# A nanobody against FtsK

The target, the DNA translocase FtsK from Alcaligenaceae (possibly a single domain): MGDPDDEPYQLAVNVVLENKVASISAIQRHLAIGYNQAARHLERMERDGIVSAMEPNGHREILWANAPA

The starting nanobody: QVQLVESGGGLVQAGDSLRLSCAASGRISSRYTMAWFRQAPGKEREFVAAIHWRAPLTYYADSVRGRFTISKDNAKNTVNLRMNSLKSEDTAIYYCAAVDIKIPVPSIRASTVDYWGQGTQVTVSS

The predicted pose of the binder on its target:
Amino acid sequence: MGDPDDEPYQLAVNVVLENKVASISAIQRHLAIGYNQAARHLERMERDGIVSAMEPNGHREILWANAPA
Amino acid sequence: QVQLVESGGGLVQAGDSLRLSCAASGRISSRYTMAWFRQAPGKEREFVAAIHWRAPLTYYADSVRGRFTISKDNAKNTVNLRMNSLKSEDTAIYYCAAVDIKIPVPSIRASTVDYWGQGTQVTVSS
Repeated sequence: MGDPDDEPYQLAVNVVLENKVASISAIQRHLAIGYNQAARHLERMERDGIVSAMEPNGHREILWANAPA
Repeated sequence: QVQLVESGGGLVQAGDSLRLSCAASGRISSRYTMAWFRQAPGKEREFVAAIHWRAPLTYYADSVRGRFTISKDNAKNTVNLRMNSLKSEDTAIYYCAAVDIKIPVPSIRASTVDYWGQGTQVTVSS
């Protein structure tokens, strides 16, 4: 997508999928962004079906995978 | 209600390419992962490829990885499967499928599909 407003989101999606981690802190570290920005990316990923809703244990399942090994 | 209609099947020779299209009706794009399945004679329906409704995310069965490309045109509400380097073992009825976005993609199988198309025949002669 050529929309420059979506590039930060797509970078966050790549962090989650490549590192297999759906956490605010991982997104913050890899992209050097603030807590609220990282949190909004994860909330959007939930709406988009890339990660699950937060489970009772505070974890999120990653619903997409890269190609099988 | 969701309706899926496949097109583009036919008879081709091994090594040829073919492009399938799936036209979707209704409000499908935001609630469903779109996928292609196929069913060879005497076999169960098997997963081929999936594409995310919005993000540029795709997932392929090992048997087609590197040869097939799934893509979408959200303006036309279509999902396409370009099949290159076709082999006789690719002969099957190909089905477009819609799967709830909450199903993990590696867990997609025929039993997880909410809506099926009617299928389009692809025959690859040697």

The target's binding site comprises helix residues Y9, L17, R47 and D48 and loop residues G49, I50, E61, L63, W64, N66, A67 and P68. Numbering runs sequentially along each chain, not by an antibody scheme. Nothing here was assayed: the structures and all effects on binding are a model's predictions.

Every mutation is in the nanobody. Each mutant is built on and compared with the reference, the best design so far, which is initially the starting sequence.

## CDR2 and CDR3 around target W64

Q: I51 in CDR2 only grazes target W64. What does I51V do?

A: Predicted affinity is about the same, and the reference stays. Valine also just brushes W64, so the missing methyl group probably contributed little.

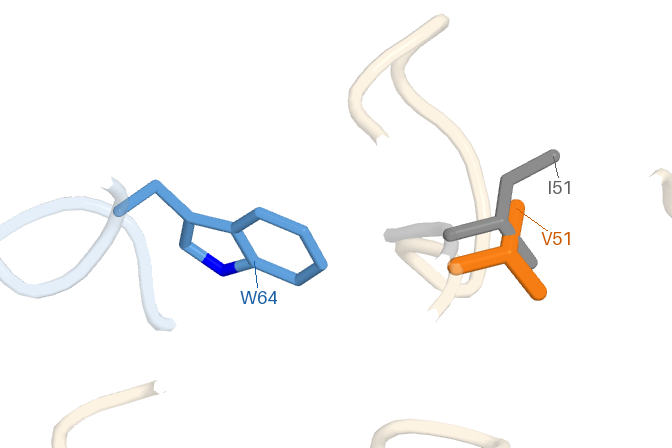
I51V beside target W64, with the old side chain gray, the new one orange and target residues blue. Here and below, any dashes link polar atoms that lie close in one sampled model; the description keeps to bonds found in a majority of the models.

Q: H52 in CDR2 hydrogen-bonds to the backbone of target D48 and rests against target D48, I50 and W64. How does H52N fare?

A: Predicted affinity is higher, and this becomes the reference. Asparagine keeps the hydrogen bond and the W64 contact. Binder W53 loses its own bond to the D48 backbone, but binder R54 gains packing and a salt bridge with D48. The smaller polar side chain may let the loop settle more favorably.

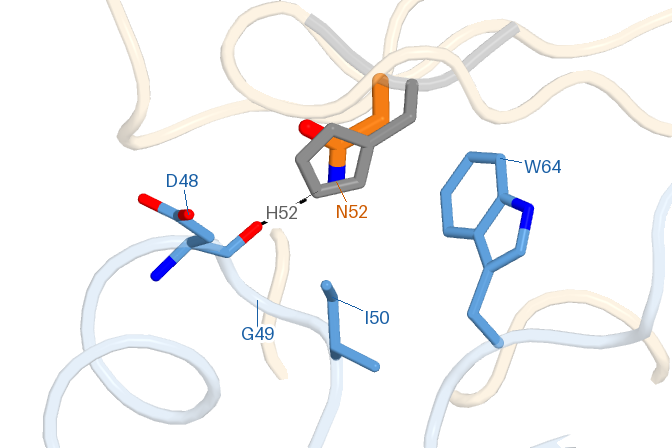
H52N with target D48, G49, I50 and W64.

Q: A55 in CDR2 lightly touches target I50, as P106 in CDR3 does target L63 and A65. What follows from A55V/P106E?

A: Computed binding goes up, and both mutations enter the reference. V55 packs against I50, E106 only skims A65, and binder Y59 shifts from target A65 to A67. A larger hydrophobic group on I50 is a plausible gain, but neither mutation is tested alone.

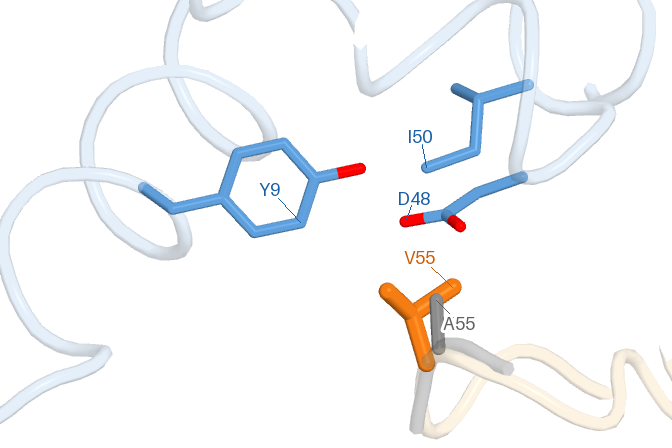
A55V with target Y9, D48 and I50.

Q: V105 in CDR3 makes a backbone-to-backbone hydrogen bond with target L63 and leans on target W64. What about V105L?

A: It is a poorer predicted binder and is dropped. Leucine keeps both interactions, so the contacts do not explain the loss. Valine, branched close to the main chain, may better support the extended shape that backbone pairing needs.

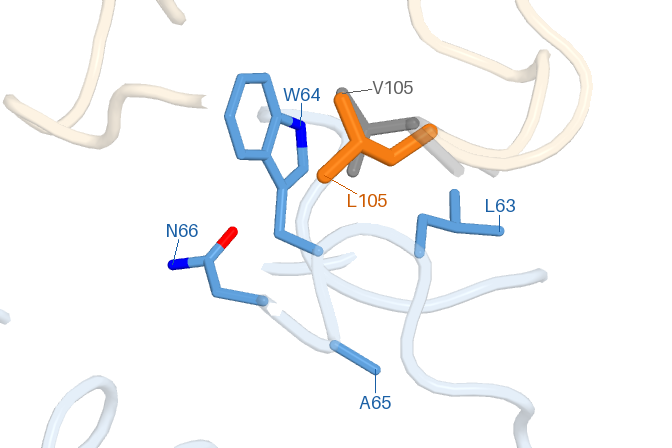
V105L with target L63, W64, A65 and N66.

Q: L57 in CDR2 lies against target L17, I50 and W64. What is the effect of L57T?

A: The mutation is predicted to be harmless, though it is not adopted. Threonine retains only W64, binder A50 now also packs on that ring, and Y59 leaves target A67. Leucine's wider hydrophobic reach appears dispensable, or is compensated.

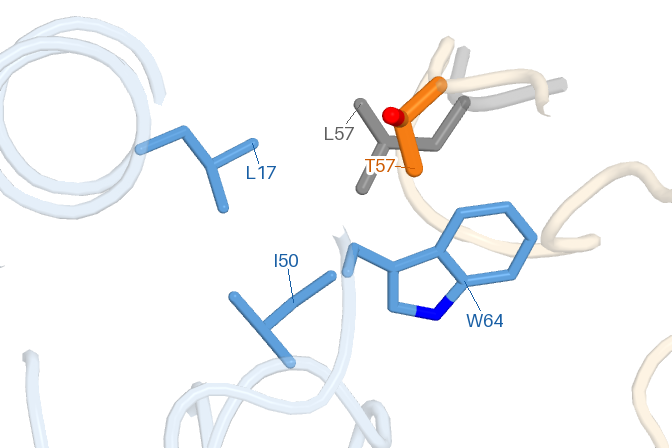
L57T with target L17, I50 and W64.

Q: T33 in CDR1 sits against target W64. How does T33L compare?

A: It comes out about level in the prediction, leaving the reference unchanged. Leucine also packs on W64, while E106 gains target A65 and Y59 loses target A67. Extra hydrophobic bulk seems to fit here without adding much.

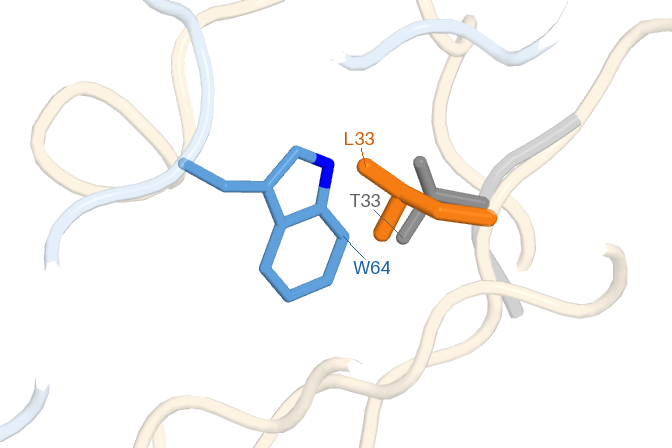
T33L beside target W64.

## The CDR2 and CDR1 edge near target R47 and D48

Q: N52 hydrogen-bonds to the target D48 backbone and contacts target W64. What happens with N52Y?

A: Predicted affinity is far lower, and N52 stays. The model cannot place this mutant with confidence, so its contacts are unknown. Tyrosine is probably too large for the space between D48 and W64, consistent with asparagine outdoing histidine.

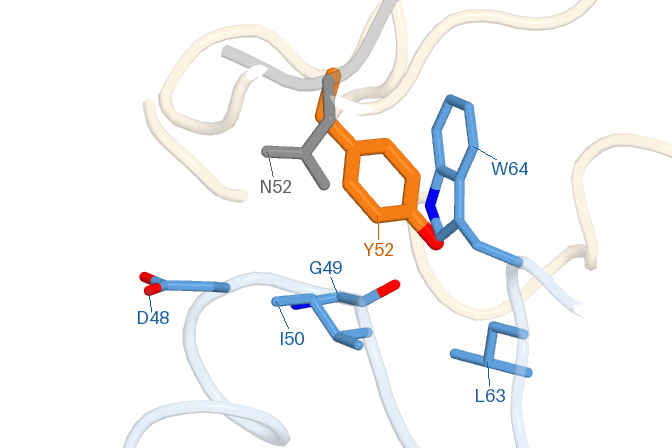
N52Y, overlaid on the earlier design's pose, with target D48, G49, I50, L63 and W64.

Q: L57 covers target L17, I50 and W64, and its neighbor T58 grazes W64. Where does L57D/T58V land?

A: It comes out far behind in the prediction, with no reliable pose, and is discarded. Since threonine is tolerated at 57, the cost may come from pressing a charge against hydrophobic residues rather than from losing leucine. T58V could also contribute.

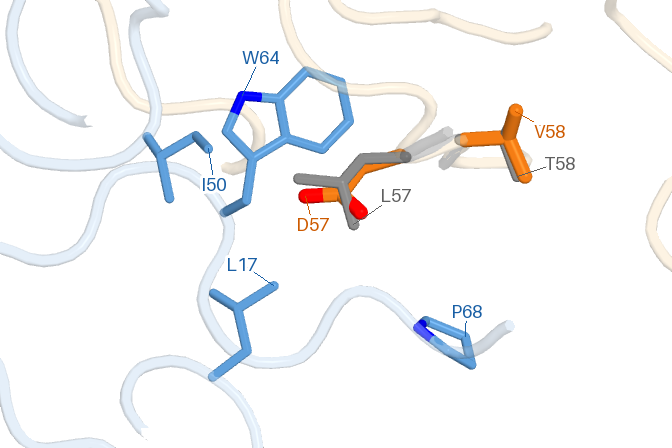
L57D/T58V, overlaid on the earlier design's pose, with target L17, I50, W64 and P68.

Q: R54 in CDR2 packs against target D48 and forms a salt bridge with it. What does R54N change?

A: Computed binding hardly moves, and the reference keeps R54. Asparagine still packs on D48 and hydrogen-bonds to its backbone. Y59 trades target A67 for A65, which E106 also contacts. A neutral hydrogen bond can apparently stand in for the charge pair.

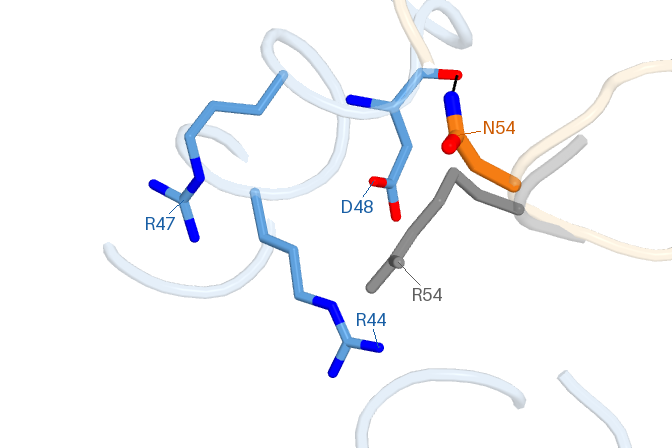
R54N with target R44, R47 and D48.

Q: S30 in CDR1 makes only glancing contact with target R47. How does S30G turn out?

A: It is a better predicted binder and becomes the reference. Glycine remains marginal to R47, but R54 gains a hydrogen bond to the R47 backbone and V55 now packs on target D48. The benefit looks indirect: glycine's flexibility or small size may let neighboring CDR2 sit closer.

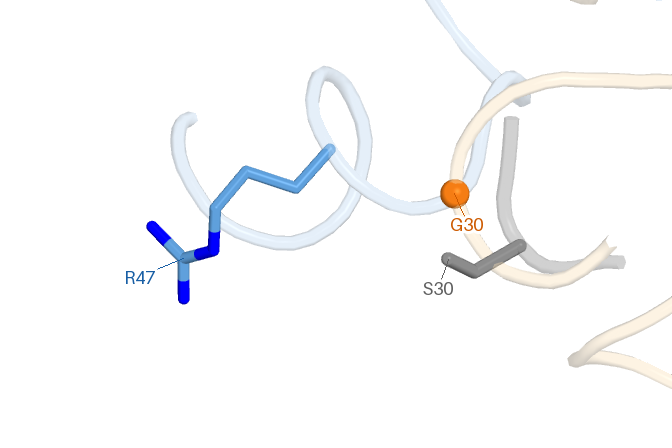
S30G beside target R47.

## CDR3 and its neighbors along target G49 and E61 to P68

Q: T33 contacts target W64, and P104 in CDR3 rests on target L63. What is the result of T33D/P104A?

A: The pair is predicted to be harmful and is not kept. Both new residues retain those contacts, and L57 regains packing on target I50, but R54 loses its bond to the target R47 backbone. A charge against tryptophan or a loop loosened by losing proline could be responsible, and this mutant cannot separate them.

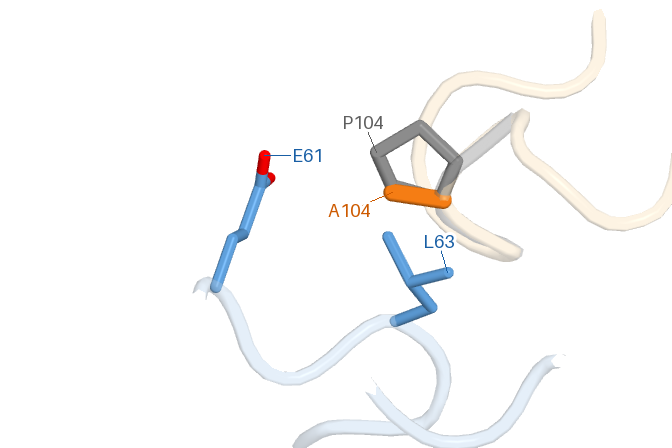
P104A with target E61 and L63.

Q: Again starting from P104 on target L63, what does P104E do alone?

A: Computed binding goes down, so proline stays. Glutamate still packs on L63 but lies near target E61, and repulsion between like charges is a likely cost. E106 also loses a hydrogen bond that it makes to target N66 in the reference, despite added packing on target I50 and A65.

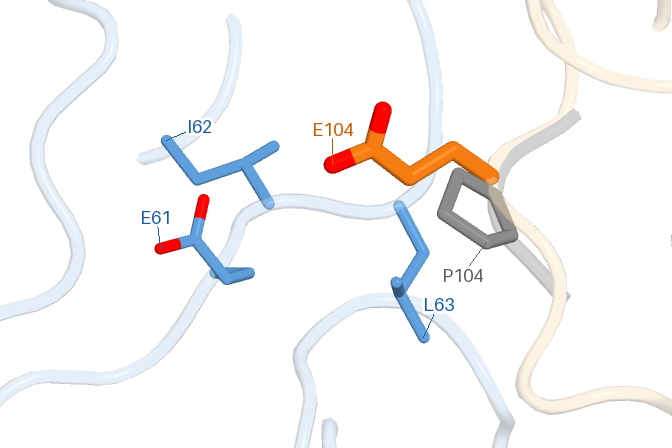
P104E with target E61, I62 and L63.

Q: I101 in CDR3 lies over target G49. How does I101N perform?

A: Predicted affinity is essentially unchanged, and the reference stands. Asparagine keeps the G49 contact and hydrogen-bonds to the target R47 backbone. Meanwhile R54 loses its own R47 bond and its salt bridge, and V55 comes off target D48. The gain and losses may cancel.

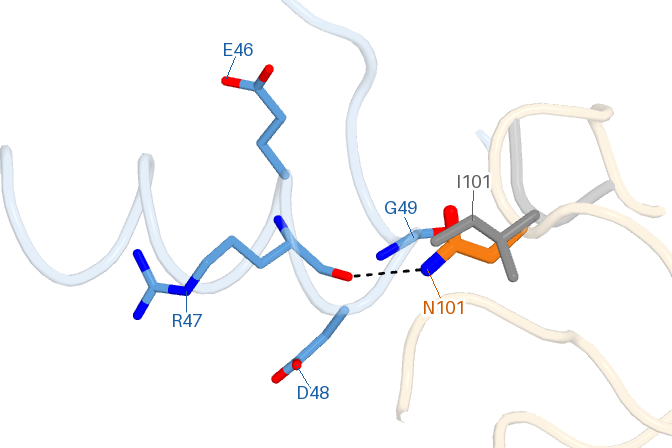
I101N with target E46, R47, D48 and G49.

Q: Y59 in CDR2 packs against target A67. What comes of Y59K?

A: The mutant falls behind in the prediction and is set aside. Lysine merely brushes target W64, P68 and A69, and the bond from E106 to target N66 disappears, although L57 picks up target I50. A flat ring probably covers this small nonpolar patch better than a flexible, charged chain.

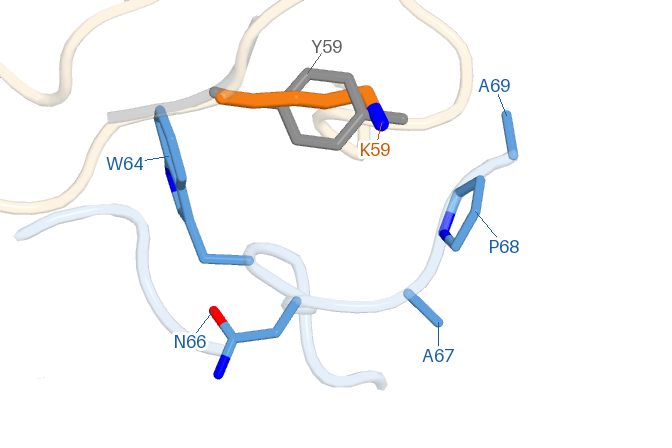
Y59K with target W64, N66, A67, P68 and A69.

Q: K102 in CDR3 has slight contact with target L63. What does K102P bring?

A: It is a much poorer predicted binder and is rejected. Proline also only grazes L63, and L57 gains target I50, but the hydrogen bonds from R54 to target R47 and from E106 to target N66 are lost. Proline restricts the backbone and lacks an amide hydrogen, so it may distort CDR3.

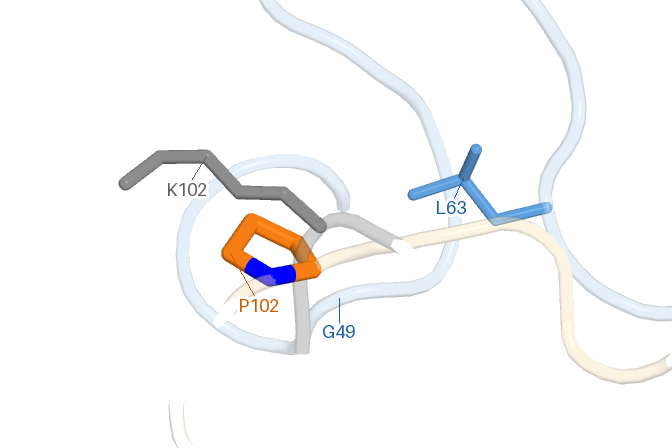
K102P with target G49 and L63.

Q: Returning to I101 on target G49, how does I101V compare?

A: Predicted affinity is lower, and isoleucine remains. Valine only skims target D48, G49 and L63. Glycine offers no side chain, so the binder must supply the reach. Valine seems too short and, unlike asparagine, cannot compensate with a side-chain hydrogen bond.

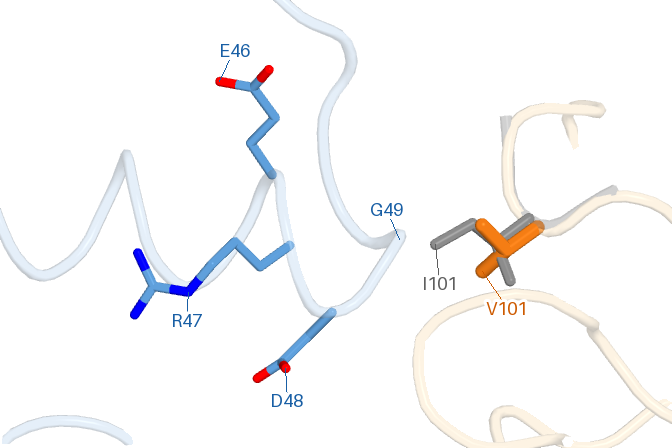
I101V with target E46, R47, D48 and G49.

Q: K102 grazes target L63, while P104 packs on it. What is the effect of K102R/P104A?

A: The pair is predicted to be harmless but is not carried forward. Both positions keep their L63 contacts, L57 gains target I50, and E106 exchanges its bond to target N66 for packing on A65. Unless arginine masks a cost, alanine is acceptable at 104, which points toward T33D as the trouble in T33D/P104A.

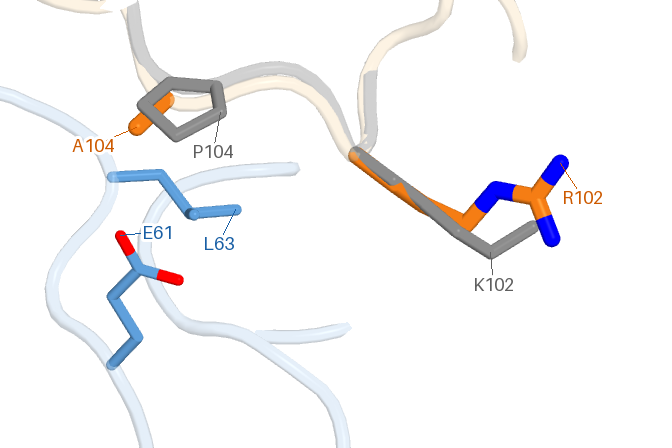
K102R/P104A with target E61 and L63.

Q: P104 contacts target L63, and V105 pairs with the L63 backbone while touching target W64. How does P104V/V105M fare?

A: Computed binding goes down, and the reference holds. V104 packs on target E61 and L63, and M105 preserves valine's interactions. Packing on target I50 and A65 is added, while E106 loses its bond to target N66. The earlier V105L result makes methionine a suspect, but the two effects are not separated.

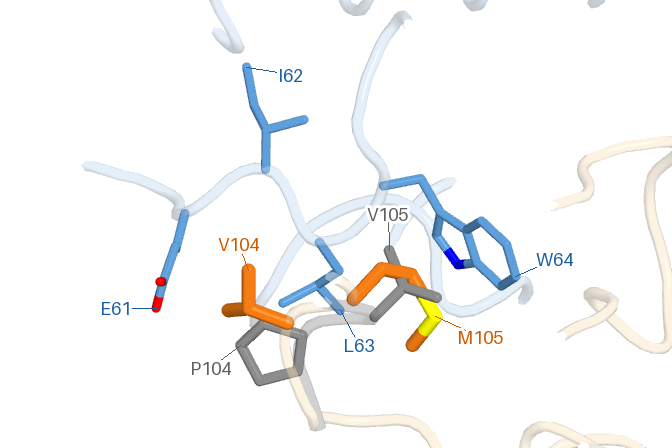
P104V/V105M with target E61, I62, L63 and W64.

## The whole interface

The best design carries S30G/H52N/A55V/P106E. Its predicted affinity is far higher than that of the starting nanobody, and its modelled interface is moderately confident.

Its sequence: QVQLVESGGGLVQAGDSLRLSCAASGRISGRYTMAWFRQAPGKEREFVAAINWRVPLTYYADSVRGRFTISKDNAKNTVNLRMNSLKSEDTAIYYCAAVDIKIPVESIRASTVDYWGQGTQVTVSS

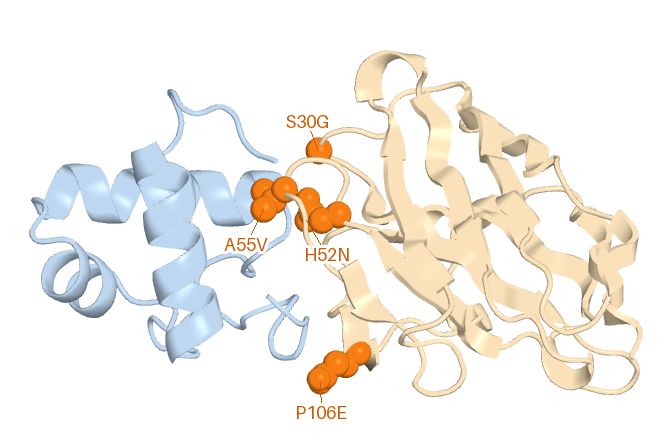
The final complex, with the target pale blue, the nanobody pale orange and side chains that differ from the start as orange spheres.

The predictions favor a binder that surrounds target W64, here with T33, N52, L57 and V105, and hydrogen-bonds to the target backbone at R47, D48 and L63. Position 52 does best with a compact polar side chain, and 105 with valine. Position 54 accepts arginine or asparagine against target D48. Position 101 suits isoleucine or asparagine, both able to reach target G49, and 59 prefers tyrosine to lysine at target A67. Glycine is favored at 30, as is the pairing of V55 on target I50 with E106 near target N66. Positions 33 and 57 tolerate either threonine or leucine.

The predictions argue against a bulky ring at 52, proline at 102, a shortened side chain at 101, longer ones at 105, and an acid at 104 beside target E61. Aspartate at 33 or 57, next to target W64, also looks unfavorable, though that evidence comes only from double mutants.